A minibinder for bacterial L-serine ammonia-lyase

This site on bacterial L-serine ammonia-lyase asks a binder to cover a largely nonpolar helical surface, rich in alanine, valine and leucine, while also accommodating nearby glutamates and the polar backbone of a loop. Burying hydrocarbon generally pays, but taking water away from polar groups has a cost. All structures and binding effects here were estimated by computation, and only experiments could confirm them.

Target sequence: MGLGDDEKAKALLAAGGIGVLIAEQATFAAEVCGCQAECGAASAMAAAGVVQLAGGTAEQGVAAASIALQNLLYLICDPVAELVEVPCLGKNVMAAVNAVASANMALAGVYPVIPLDEVIQAMYQVGKMLPRDLRCTGLGGLAVTTTGQEIKRRLSSAKQ

Starting binder sequence: SSYSSNEESDFYDIALLTLVMQRSIFNKKRREAKKNGKDSEEDDIEVVKEAIKEYIKEAKKFVN

The 64-residue binder was modelled as two helices. On the first, Phe11 and Ile14 covered nonpolar target residues including Val50 and Leu53, while Arg23 and Arg30 paired with target Glu38. The second ran past target Phe28 toward Leu12.

The first variant, p.Ser5Glu, was predicted to bind about as strongly as the starting design. Position 5, early in the binder's first helix, made no persistent target contact as either serine or glutamate, so the added charge probably just met water. The starting design remained the running best.

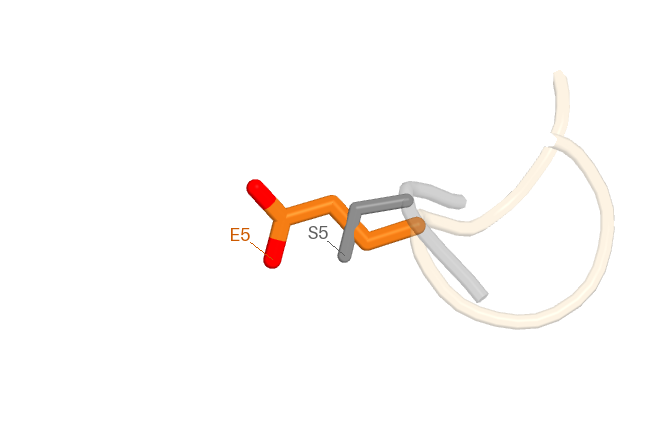
The p.Ser5Glu site, with the old side chain gray and the new one orange; target residues, blue in the close-ups, are too distant to appear here. Each close-up shows one of several predicted models, with close polar atoms joined by dashes; the text goes by what most predictions agree on, which may be fewer bonds.

For p.Glu41Arg, the computed verdict was binding likely on par with the running best. In the second helix, glutamate had rested against target Val32 and formed a salt bridge with Lys128. Arginine instead lay against target Tyr124 and hydrogen-bonded to it. One polar interaction apparently compensated for another, and the mutation was not kept.

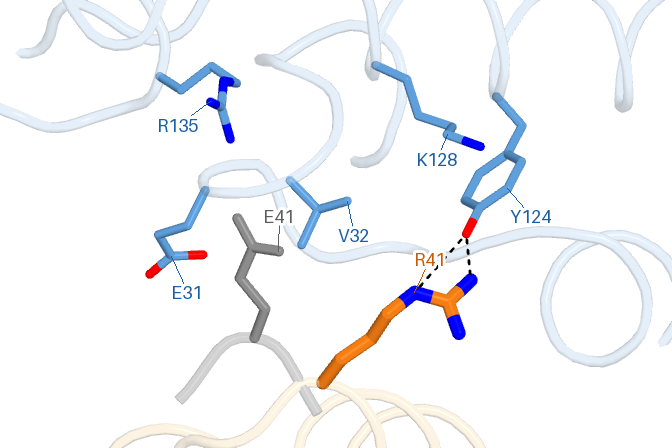
Mutation p.Glu41Arg with target Glu31, Val32, Tyr124, Lys128 and Arg135.

According to the prediction, p.Val48Ser would make binding much stronger. Valine in the second helix had simply leaned on target Phe28. Serine preserved that contact and added hydrogen bonds to target Thr27 and the Phe28 backbone, suggesting that a small hydroxyl satisfied loop groups that a hydrocarbon could only cover. Binder Phe26 and Asp44 also reached target Ala29, and binder Lys34 paired with target Glu31. This became the running best.

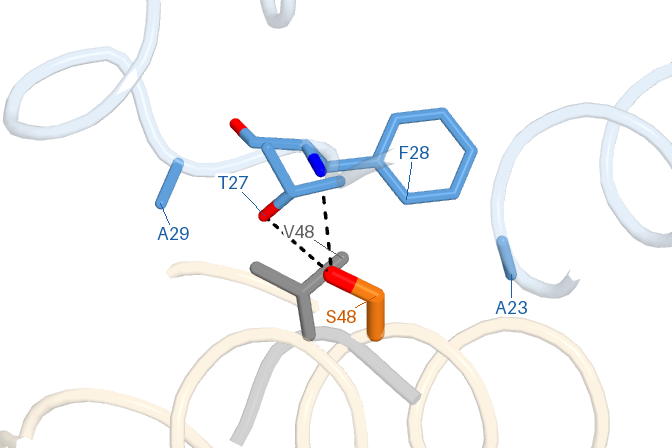
Mutation p.Val48Ser with target Ala23, Thr27, Phe28 and Ala29.

With p.Phe11Leu and p.Ala15Leu applied together in the first helix, predicted binding was greatly reduced. Binder Phe11 had spanned target Val50, Leu53, Ala54 and Val100, whereas leucine retained only Val50. Binder Leu15 reached target Val100 as well as Ala96, but its neighbours Tyr12 and Leu16 lost their packing. Losing the broad ring, crowding position 15, or both could have been responsible. The pair was dropped.

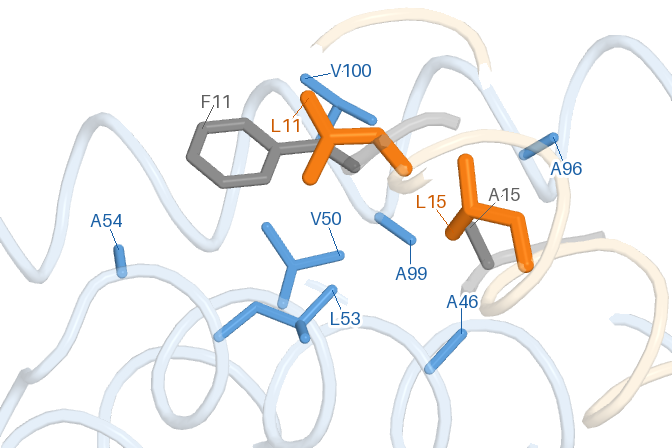
Mutations p.Phe11Leu and p.Ala15Leu with target Val50, Leu53, Ala54, Ala96 and Val100.

When it came to p.Ile56Val, modelled binding got worse. This second-helix isoleucine had only grazed target Leu13, Gly16 and Val20. The shorter valine no longer reached Val20, and binder Lys60 lost its contact with target Leu13. Even light nonpolar coverage seemed to matter here, and isoleucine stayed.

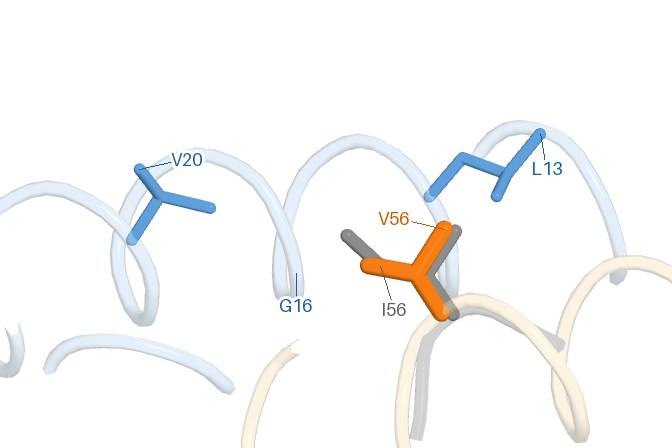
Mutation p.Ile56Val with target Leu13, Gly16 and Val20.

The p.Tyr3Phe variant was expected to bind about as strongly as the running best. In the binder's N-terminal loop, tyrosine had brushed target Ala54, Asn104 and Leu107, while phenylalanine found no lasting partner. Those fringe contacts probably contributed little, and the mutation was left out.

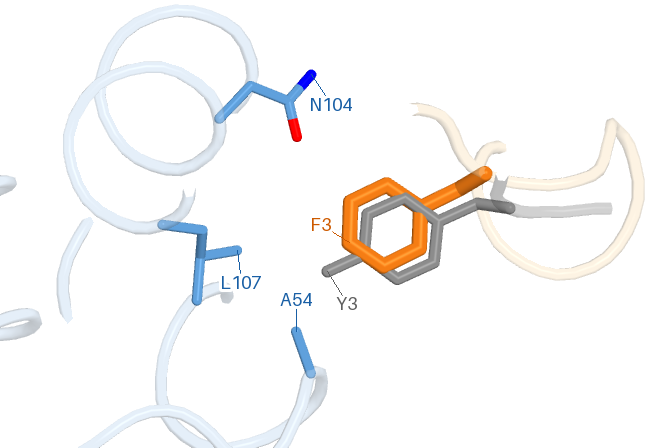
Mutation p.Tyr3Phe with target Ala54, Asn104 and Leu107.

For p.Phe26Val, predicted affinity came out roughly level with the running best. The first-helix ring had touched target Phe28 and Ala29; valine held only Phe28. Binder Gln22 lost target Phe28, but binder Arg30 picked up Ala29 and Arg23 settled against Glu38, perhaps offsetting the losses. The running best was unchanged.

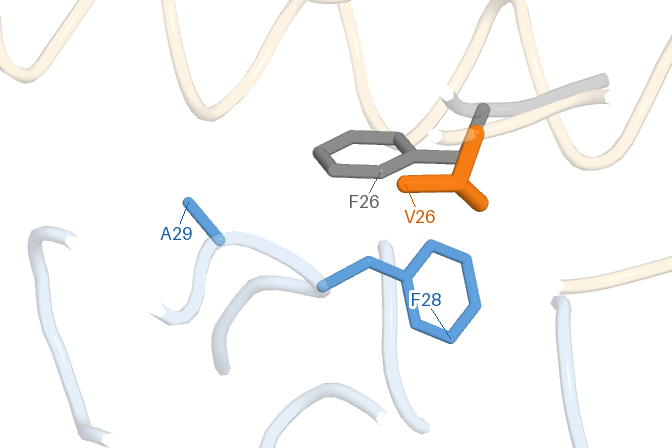
Mutation p.Phe26Val with target Phe28 and Ala29.

The calculation indicated that p.Leu19Val would make binding stronger. Midway along the first helix, leucine had contacted target Ala42, Ala95 and Ala96. Valine exchanged Ala96 for Asn92, while binder Leu16 and Val20 also gained target Asn92 and binder Arg23 reached target Ala42. The shorter side chain plausibly let the helix sit closer. It joined Ser48 in the running best.

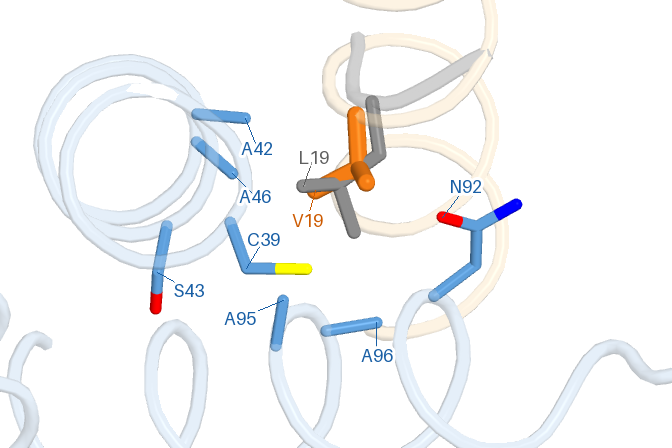
Mutation p.Leu19Val with target Ala42, Asn92, Ala95 and Ala96.

With p.Ala15Glu and p.Arg30Lys in place, expected binding fell sharply. In the first helix, Ala15 had faced target Ala96 and Arg30 had formed a salt bridge with target Glu38. The variant could not be placed reliably, so its contacts were unknown. Burying a carboxylate on a nonpolar surface would be costly, but the lysine's share could not be separated. Neither mutation was kept.

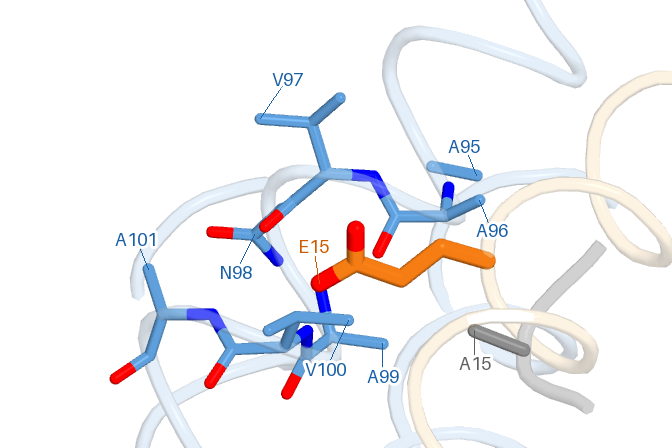
Mutation p.Ala15Glu, overlaid on the earlier design's pose, with target Ala96, Ala99 and Val100.

As for p.Ala15Thr alone, predicted binding got worse. Threonine kept target Ala96 and added Ala46, yet binder Leu16 and Val19 lost target Asn92, and Val19 also lost Ala95. The extra bulk probably propped the helix away from the surface, a reading consistent with the leucine and glutamate variants. Alanine was retained.

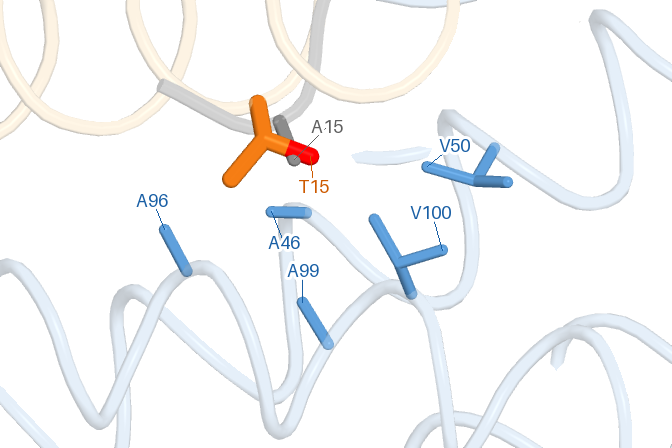
Mutation p.Ala15Thr with target Ala46, Val50, Ala96, Ala99 and Val100.

The p.Tyr12Phe variant was computed to bind about as well as the running best. Tyrosine in the first helix had covered target Val97 and Val100, and phenylalanine shifted to Val93, Ala96 and Val97. Either ring found nonpolar partners, so the hydroxyl appeared dispensable. The mutation was not carried forward.

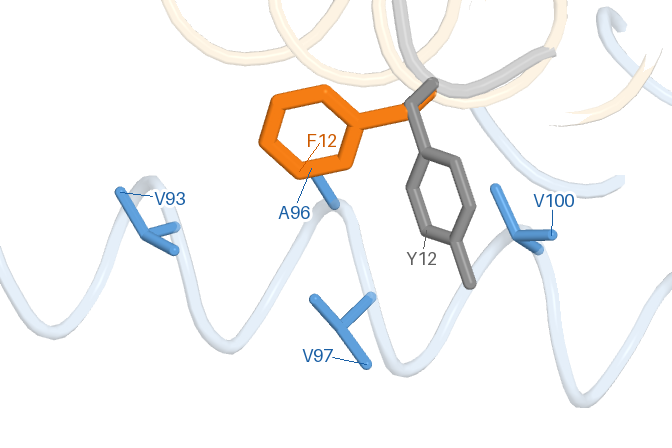
Mutation p.Tyr12Phe with target Val93, Ala96, Val97 and Val100.

For p.Asp10Thr, the prediction was a far looser binder than the running best. This first-helix aspartate had only skimmed target Gly2, Leu3 and Leu53, and the threonine variant yielded no trustworthy bound arrangement. Such light contacts did not explain so large a loss. Aspartate stayed.

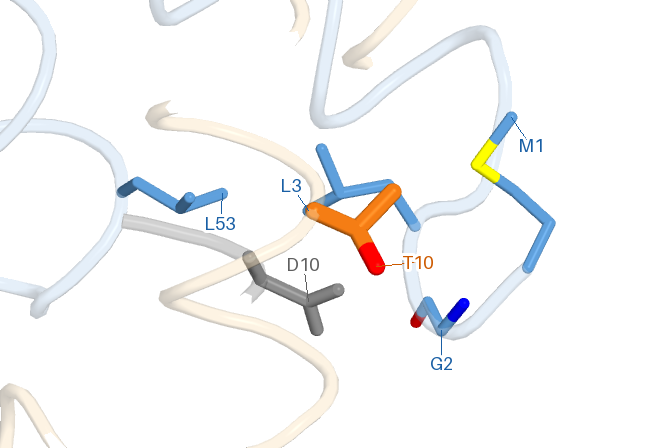
Mutation p.Asp10Thr, overlaid on the earlier design's pose, with target Met1, Gly2, Leu3 and Leu53.

Together, p.Asp44Leu and p.Ile45Lys in the second helix would, as modelled, make binding stronger. Binder Asp44 had touched target Ala29 and Val32 while sitting near the like charge of Glu31; leucine packed against Ala29 and Glu31 without that repulsion. Binder Ile45 had made only glancing contacts, whereas lysine hydrogen-bonded to the backbone of target Glu24 and Ala26. Either mutation or both could explain the gain, which came despite binder Ser48 losing its bond to target Thr27. Both entered the running best.

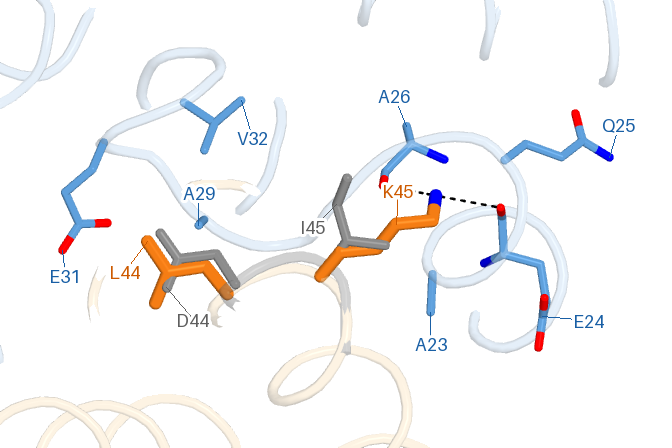
Mutations p.Asp44Leu and p.Ile45Lys with target Glu24, Ala26, Ala29, Glu31 and Val32.

With p.Lys34Ile and p.Val63Ala applied, predicted binding was essentially maintained. Isoleucine in the first helix gave up lysine's salt bridge to target Glu31, while alanine in the C-terminal loop, like valine, only brushed target Asp6 and Ala9. Binder Lys45 gained a hydrogen bond to the target Ala23 backbone, so the lost bridge may have been minor or compensated. The pair was not adopted.

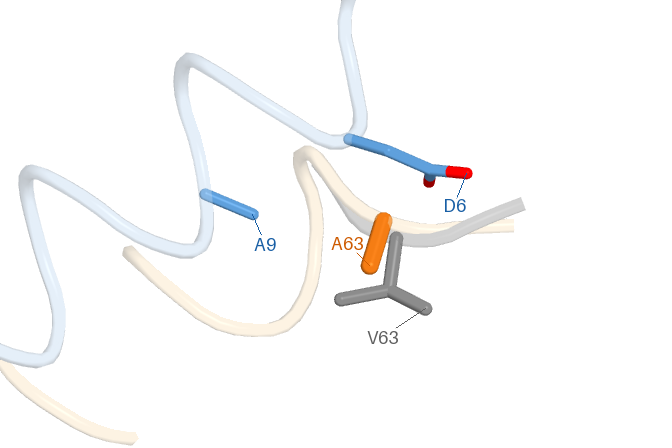
Mutation p.Val63Ala with target Asp6 and Ala9.

In the case of p.Asp13His, computed binding stayed about where it was. The first-helix aspartate had no stable target partner, and histidine scarcely reached target Lys8, apparently too little to matter. The running best stood.

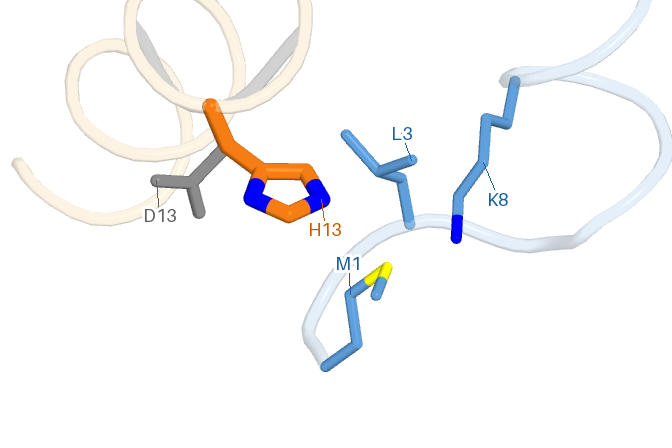
Mutation p.Asp13His with target Met1, Leu3 and Lys8.

Assessed again on the current running best, p.Tyr3Phe was predicted to leave binding about as strong. Tyrosine had grazed target Asn104, and phenylalanine now rested on Ala54 without evident benefit. Tyrosine was kept.

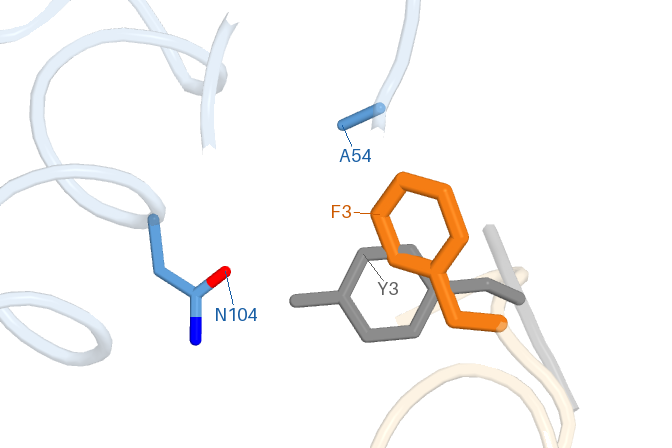
Mutation p.Tyr3Phe with target Ala54 and Asn104.

The best design overall carried p.Leu19Val, p.Asp44Leu, p.Ile45Lys and p.Val48Ser. Its interface was modelled with confidence, and its predicted binding ranked far above that of the start.

Final binder sequence: SSYSSNEESDFYDIALLTVVMQRSIFNKKRREAKKNGKDSEEDLKEVSKEAIKEYIKEAKKFVN

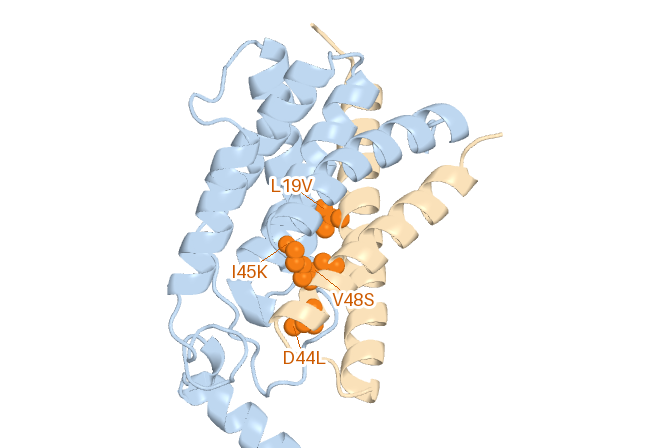
The final complex, with the target pale blue, the binder pale orange and side chains that differ from the start as orange spheres.

The predictions favored a first helix with broad nonpolar coverage from Phe11 and Ile14 around target Val50 and Leu53, and compact side chains, Ala15 and Val19, against the target helix bearing Asn92 and Ala96. Binder Arg23 and Arg30 supplied positive charge near target Glu38. On the second helix, they favored hydrogen-bond donors facing target backbone, Ser48 most clearly, along with the combination of Lys45 and an uncharged Leu44 beside target Glu31. Binder Ile52, Tyr55 and Phe62 completed the packing, though they were never varied. The predictions argued against enlarging Ala15, shortening Ile56 or replacing Asp10 with threonine and, less certainly, against removing the Phe11 ring or leaving an acid at position 44.